User: What does the starting design look like, and how does it sit on its target?

Target, a MobA-like NTP transferase domain-containing protein from Paenibacillus: MMTGLILAGGPSKRMNGKRKALLPFGGEILLQRQIRELRKSCAEIIVAAEDPKPYLRLVDTDVRIITDYYHGKGPLGGMHAGLSLARHDSVWVVGCGMPFISARAAVLLDQLRTCGAEAAIPLIEGREYPLHGVYGKSCARQALALMERGERHVSALMPALRWIKADETFLLEAGIDPLFTMNIVTDEQYEHALQFAEKLAMM

Starting antibody Fv: VH: QVQLVQSGGGVVQPGRSLKLSCLASGYDVEDYENNWVKQRPGRGLEWIGRIYAKDGEAHYNQDFKDRFTISRDKSKNTLYLQMNSLRPEDTAVYYCARSGFFSLDDWGQGTLVTVSS VL: DIQMTQSPSTLSASVGDRVTITCKASENIFLRLSWYQQKPGKAPKLLIYGAFLLKTGVPSRFSGSGSGTDFTLTISSLQPDDFATYYCGQSRRTPYTFGQGTKVEVK

Modelled complex:
């Protein structure tokens, strides 16, 4: 059983101030889509947000919405807060712009992590995806230390953690397409992801 | 509108170096992966490599990794292909192309490089 | 490396014909298949991405189908502007690879 942690983020500069978590996606918003997938493998769901108000009426009451007051802004702050407050030792962390997150991938990542690592992270064609990783709660200490040094990005955790990779070969052998690593950054990427998801639903 | 405008080609002697440029407009290069593709006269397409401009990390087709370097200048929204120790078989049109959804969705006009003794 | 094999290499057709080009991947690439059109002296132009999604501005006479290893590009009624070389490409795994091309020429 895992805790699911969504880093909701704030307004996106590249999307003219839109909050990615609120983007419409197939008759729901992206946040609701992500929660539905998290429920497949998580007993607890946490949304880390700088401003919780936009989300309060859009999620079920069992979803915990938290904020980080200690070190201000950035995904690393939400990461620290979420890891600290998680009720389960294994925490599946996702970014708010990821429409195709995979509970199947998360279960495999957790299996890798519990073999003796602090985190399990996808490594696809040489690129790390810390925002679809599974972390032990103890990683909160490293997140705090990095925040105290002025770091803001989750990628700064990678040199600080003992983590194990889930590479493309591992995922392929499990029948998992790395589509789950897709992250929306621009309006054009959003439109293409939406069109793809709509076509898949028709198949 | 997305555009990729290429420059820097020409005729060079074997053993020399050449740096190709690809100026992007209509998008920020750091938001996408960007690619270089080779096409020899009358031949098909051969992928050289790609770069994620945000962190500058590049990945190469192993056939090119020892002589070719992909780089960028984020402030100029520009991609580069540095080609060293050029050989006659490097004579080709070189394209830059943006990664889209499961595709190379926008291409530059191509730059001809001719390596001739 | 993933090998992409196109068939046929050359196709002679008349305006109005239905044209079908196939592309076979040496391993499962899911839906990470794209189709490109290239005219002499010009850059390739994306037609189809995600195996079946039409790029904006591409005429609806173009369509794509398939998944896994076997893919098809169809031109329902060939127009004069469609005489060109067509390539499939995969983006499942680096190095990205392309089919050898299919030249569609006037009969």
């Amino acid at each position: 059983m895992m805790t699911g942690l969504i880093l909701a983020g704030g307004p996106s500069k590249r999307m003219n101030g839109k909050r990615k978590a609120l983007l419409p996606f197939g008759g729901e918003i992206l946040l609701q889509r992500q929660i539905r997938e998290l429920r497949k493998s998580c007993a607890e769901i946490i949304v880390a947000a700088e401003d919780p108000k936009p989300y309060l009426r859009l999620v079920d009451t069992d979803v915990r919405i938290i904020t980080d007051y200690y070190h201000g802004k950035g995904p690393l702050g939400g990461m620290h807060a979420g890891l600290s407050l998680a009720r389960h030792d294994s925490v599946w962390v996702v970014g708010c712009g990821m429409p195709f997150i995979s509970a199947r991938a998360a279960v495999l990542l957790d299996q890798l992590r519990t073999c003796g690592a602090e985190a399990a992270i996808p490594l696809i064609e040489g690129r790390e995806y810390p925002l679809h990783g599974v972390y032990g709660k103890s990683c909160a200490r490293q997140a705090l230390a990095l925040m105290e040094r002025g770091e803001r990005h989750v990628s700064a955790l990678m040199p600080a953690l003992r983590w194990i990779k889930a590479d493309e070969t591992f995922l392929l052998e499990a029948g998992i397409d790395p589509l789950f690593t897709m992250n929306i950054v621009t309006d054009e990427q959003y439109e293409h992801a939406l069109q793809f998801a709509e076509k898949l639903a028709m198949m | 509108q997305v555009q990729l405008v290429q420059s820097g080609g020409g005729v060079v002697q074997p053993g020399r170096s050449l740096k190709l440029s690809c100026l992007a407009s209509g998008y920020d290069v750091e938001d996408y992966e960007n690619n270089w593709v080779k096409q020899r006269p009358g031949r098909g397409l051969e992928w050289i490599g790609r770069i994620y401009a945000k962190d500058g990390e590049a990945h190469y087709n192993q056939d090119f990794k020892d002589r070719f370097t992909i780089s960028r200048d984020k402030s100029k929204n520009t991609l580069y292909l540095q080609m060293n120790s050029l050989r006659p078989e490097d004579t080709a049109v070189y394209y830059c192309a943006r990664s889209g959804f499961f595709s190379l969705d926008d291409w530059g006009q191509g730059t001809l490089v001719t390596v001739s003794s | 490396d993933i090998q992409m094999t196109q068939s046929p290499s050359t196709l002679s057709a008349s305006v109005g014909d239905r044209v079908t080009i196939t592309c076979k991947a040496s391993e499962n690439i899911f839906l990470r298949l794209s189709w490109y059109q290239q005219k002499p002296g010009k850059a390739p132009k994306l037609l189809i991405y995600g195996a079946f999604l039409l790029k904006t501005g591409v005429p609806s006479r173009f369509s794509g189908s398939g998944s896994g290893t076997d893919f098809t590009l169809t031109i329902s009624s060939l127009q004069p502007d469609d005489f060109a070389t067509y390539y499939c490409g995969q983006s499942r795994r680096t190095p990205y690879t392309f089919g050898q091309g299919t030249k569609v020429e006037v009969k």

Advisor: All structures and binding effects here come from computation, not from experiment. Numbering is sequential along each chain.

VH reaches the target's R14, the loop from E125 to R127, and the region around E188, while its CDR-H3 phenylalanines rest on L179, M182 and F196. VL lies against the target's E168, L172 and D177, and along the helix bearing Q195, F196 and K199. This design is the first baseline.

User: VH R98, in CDR-H3, forms a salt bridge with the target's E188. How would R98S change the interaction?

Advisor: It is predicted to weaken it greatly, so the baseline stays. No reliable binding arrangement emerges. Serine is short and uncharged, so losing the bridge is a plausible cause.

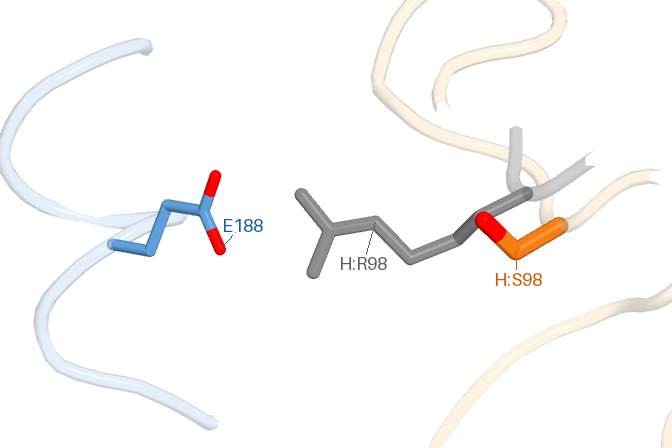
VH R98S beside target E188, with the old side chain gray, the new one orange and target residues blue. In every panel, a dashed line is a polar contact in that particular model; the text follows the consensus of the predictions, so the two can differ.

User: VH Y32, in CDR-H1, hydrogen-bonds to the target's T186 and E188 and lies against T186 and Q189. Explain briefly what Y32R does to binding.

Advisor: It severely erodes predicted binding and is dropped. The antibody's placement becomes uncertain. Arginine could in principle pair with E188, but probably cannot reproduce the fit of tyrosine's ring and hydroxyl.

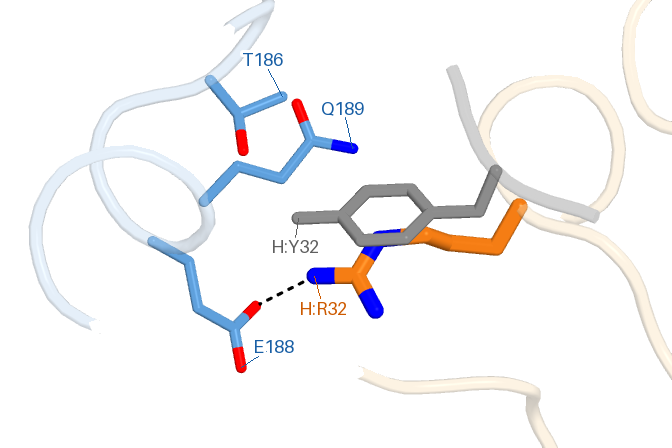
VH Y32R with target T186, E188 and Q189.

User: VL R92, in CDR-L3, rests against the target's E168 and forms a salt bridge with it. Is the effect of R92F on affinity positive, negative or null?

Advisor: Positive, by prediction, and R92F enters the baseline. The phenylalanine settles against the target's P178. Covering that nonpolar ring may be worth more than a salt bridge that competes with water.

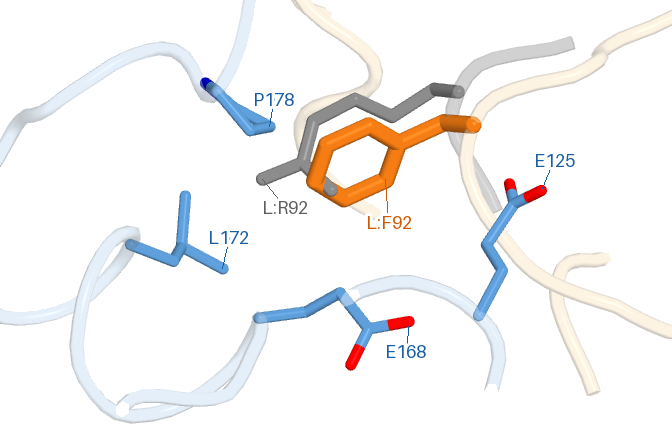
VL R92F with target E125, E168, L172 and P178.

User: VH D105, in CDR-H3, sits near the like-charged target E188. Does D105N improve or worsen binding?

Advisor: Neither; it looks neutral in the prediction and is not kept. Asparagine only grazes the target's H192. Any relief from repulsion may be offset by losses elsewhere, including VH D28's bridge to target R14 and VH D31's backbone hydrogen bond to target Q189.

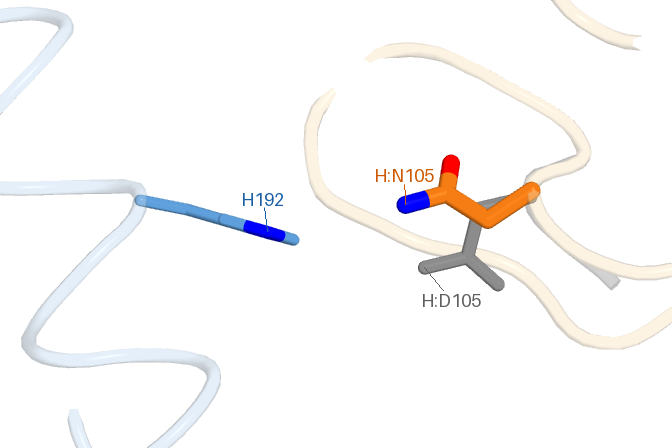
VH D105N with target H192.

User: VH R50, in CDR-H2, hydrogen-bonds to the backbone of the target's E125. What would R50F do to the interaction?

Advisor: Little is expected to change, and R50 stays. Phenylalanine finds no lasting contact. Among other shifts, VH D55 replaces VH E33 as the partner of target R127, so this area appears able to rearrange.

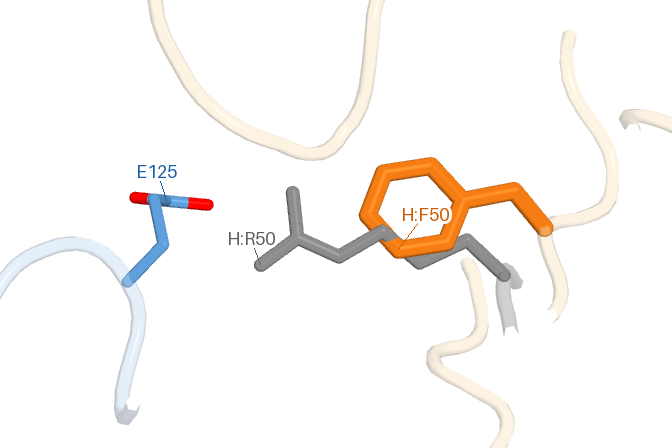
VH R50F with target E125.

User: Back at VH R98 and its bridge to target E188, how does R98W affect binding?

Advisor: Computed binding falls sharply, and the change is discarded. Again there is no dependable placement. Bulk apparently cannot stand in for arginine, which suggests the charge matters.

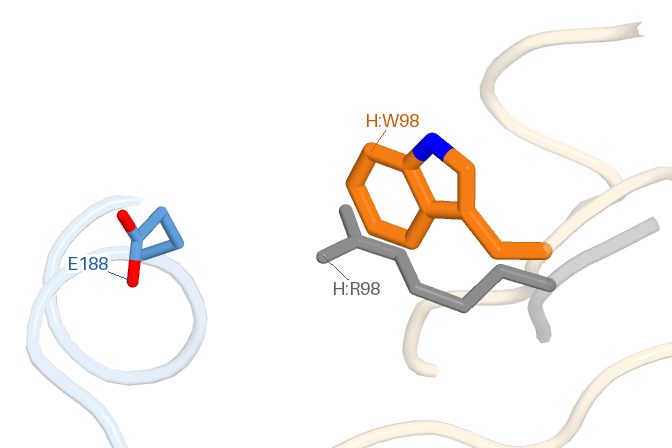
VH R98W with target E188.

User: If that same bridging arginine is changed by VH R98T, is the effect positive, negative or null?

Advisor: Strongly negative in the prediction, so R98 remains. Threonine makes no stable contact, and VH D28 and D31 lose interactions too. VL K55 picks up a bridge to target E188 without rescuing the design, so the positive charge probably needs to come from the right place.

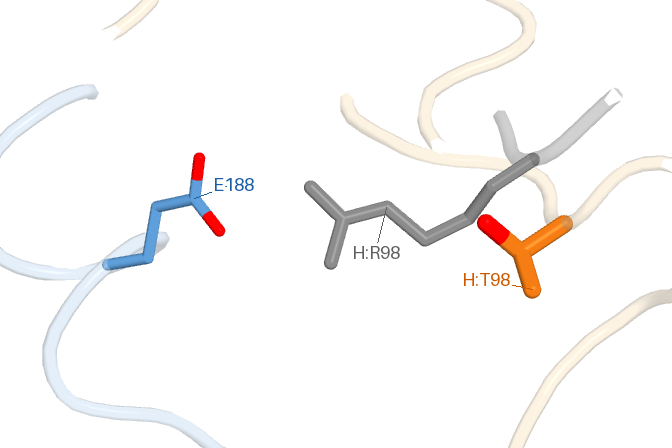
VH R98T with target E188.

User: VH E30, in CDR-H1, forms a salt bridge with the target's R14. Can you tell me whether E30G helps or hurts?

Advisor: Neither, as modelled, and the baseline is unchanged. Glycine has no persistent contact, and VH D28's bridge to R14 also goes. These bridges seem dispensable, perhaps because VH D31 can still pair with R14.

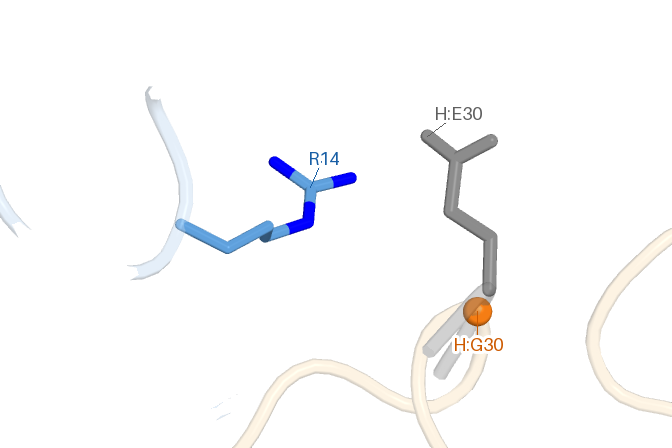
VH E30G with target R14.

User: VH F102, in CDR-H3, nestles against the target's L179, M182 and F196. How would F102V alter the interaction?

Advisor: It is predicted to weaken it, so F102 is retained. Valine loses steady contact with the patch, probably because it is too short. Neighboring VH F101 picks up L179, but that apparently does not compensate.

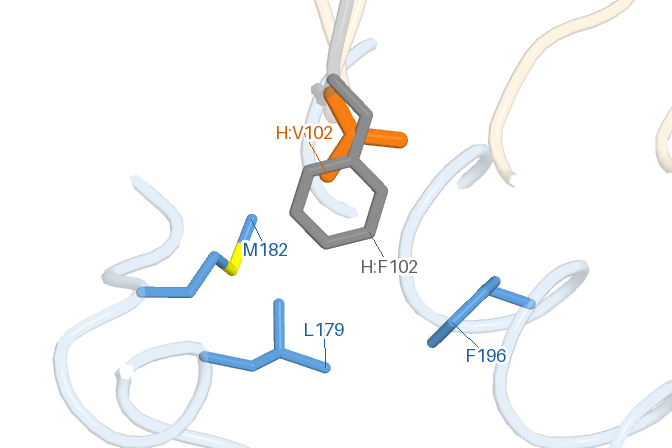
VH F102V with target L179, M182 and F196.

User: VH Y52, in CDR-H2, leans on the target's R127, and framework residue VL Y49 hydrogen-bonds to the target's Q195. What do Y52D and Y49R together do to binding?

Advisor: They boost predicted binding, and both join the baseline. D52 forms a salt bridge with R127, while R49 lies against the target's H192 and F196. Charge pairing and arginine's long, flat-tipped side chain could each help, but this trial cannot separate their contributions.

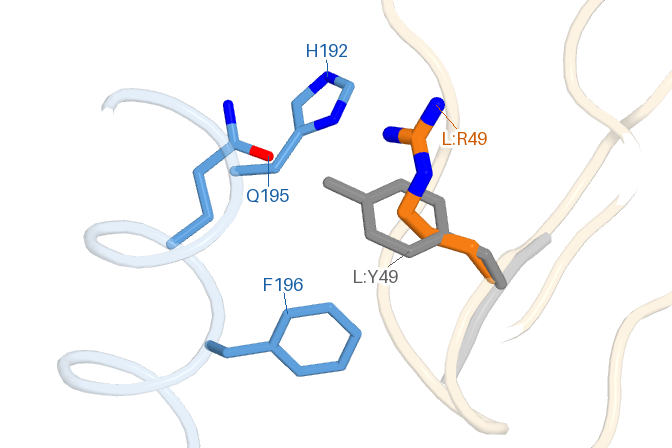
VL Y49R with target H192, Q195 and F196.

User: In this baseline, VL Y96 in CDR-L3 hydrogen-bonds to the target's E125. Which way does Y96D move affinity, if at all?

Advisor: Downward, according to the prediction, and it is set aside. Aspartate holds no lasting contact, and VH R50 loses its hydrogen bond and salt bridge to E125. A negative charge near that glutamate probably repels it.

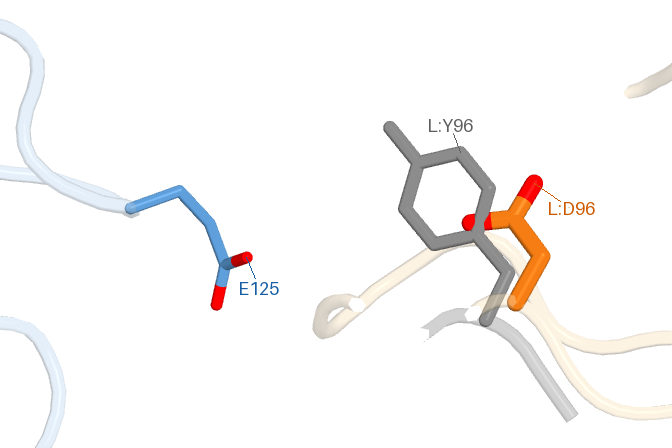
VL Y96D with target E125.

User: VH H59, in CDR-H2, only brushes the target's E125. Can you tell me whether H59N improves or worsens binding to the target?

Advisor: Neither; predicted binding is about the same, and H59 stays. Asparagine makes no regular contact, but there was probably little to lose.

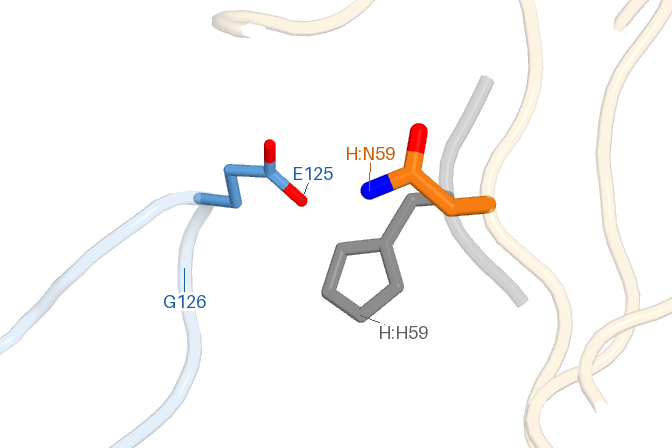
VH H59N with target E125 and G126.

User: VH F102 still covers the target's L179, M182 and F196. How would F102R affect the interaction?

Advisor: It is expected to weaken it substantially and is not carried forward. Arginine forms a salt bridge with the target's D177 instead of covering the patch. As with valine, the likely cost is losing a large nonpolar ring, and the new bridge does not repay it.

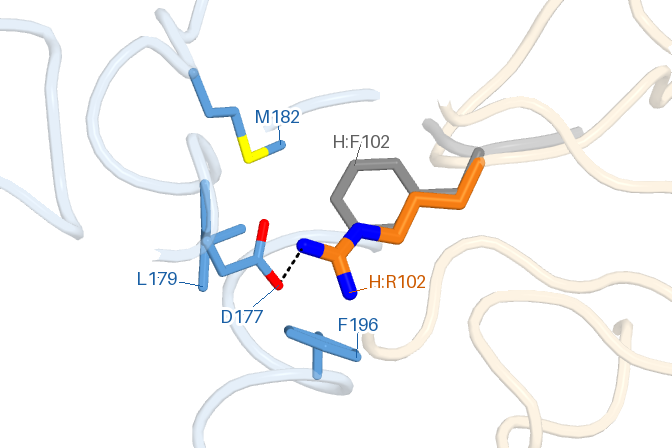
VH F102R with target D177, L179, M182 and F196.

User: Returning to VL Y96 and its hydrogen bond with target E125, explain briefly how Y96R changes binding.

Advisor: It strengthens computed binding and becomes part of the baseline. R96 forms a salt bridge with E125, while VH R50 gives up its own. VL R32 also trades its bridge to target D177 for a hydrogen bond to the P178 backbone. Given aspartate's result, charge complementarity with E125 is the likely explanation.

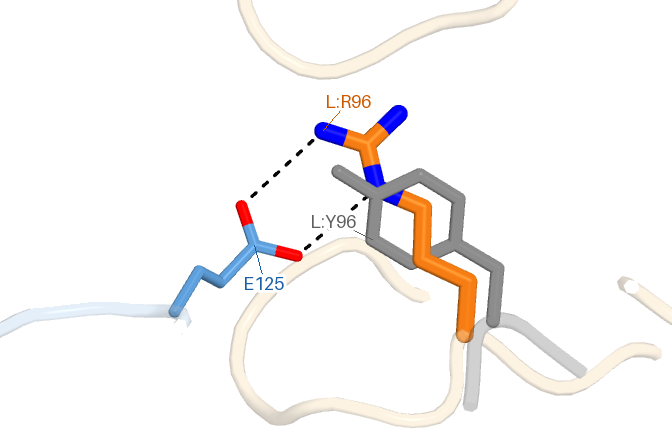
VL Y96R with target E125.

User: VL L53, in CDR-L2, contacts the target's Q195, F196 and K199, and VL R93, in CDR-L3, rests on the target's E168. Is the joint effect of L53Y and R93K positive, negative or null?

Advisor: Essentially null in the prediction, so neither is kept. Both new side chains touch the same partners as before. Nearby gains and losses may balance, as may the two changes themselves.

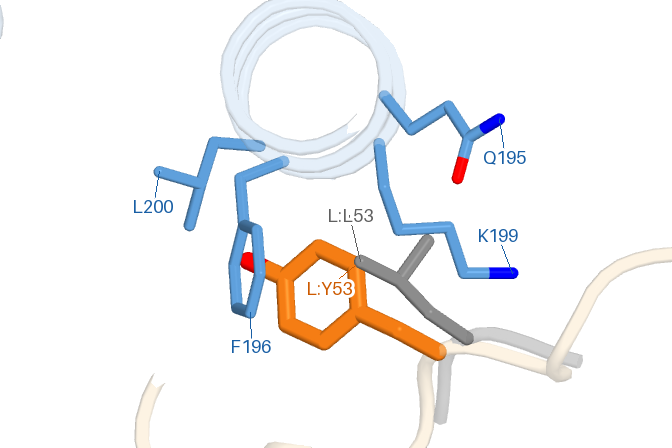
VL L53Y with target Q195, F196, K199 and L200.

User: Which design comes out best overall?

Advisor: The one carrying VH Y52D with VL Y49R, R92F and Y96R. It is predicted to bind far better than the start, with a confidently modelled interface.

Final sequences: VH: QVQLVQSGGGVVQPGRSLKLSCLASGYDVEDYENNWVKQRPGRGLEWIGRIDAKDGEAHYNQDFKDRFTISRDKSKNTLYLQMNSLRPEDTAVYYCARSGFFSLDDWGQGTLVTVSS VL: DIQMTQSPSTLSASVGDRVTITCKASENIFLRLSWYQQKPGKAPKLLIRGAFLLKTGVPSRFSGSGSGTDFTLTISSLQPDDFATYYCGQSFRTPRTFGQGTKVEVK

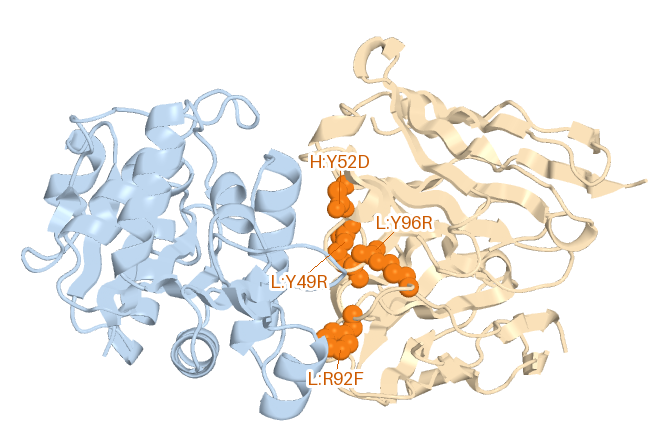
The whole final complex, with the target pale blue, the binder pale orange and side chains that differ from the start as orange spheres.

User: What does this target want from a binder?

Advisor: The predictions favor arginine at VH 98 and tyrosine at VH 32 to hold the region around target E188, and a large nonpolar ring at VH 102 over target L179, M182 and F196. They also favor phenylalanine at VL 92, which ends up against target E168, L172 and P178, and a positive charge at VL 96 facing target E125. Aspartate at VH 52, by target R127, and arginine at VL 49, by target H192, are supported only as a pair.

VH 30, 50, 59 and 105 tolerate the changes tried. The predictions argue against replacing VH R98 or Y32, shrinking or charging VH F102, and placing an acid at VL 96. They also caution that a new salt bridge may not make up for lost nonpolar packing.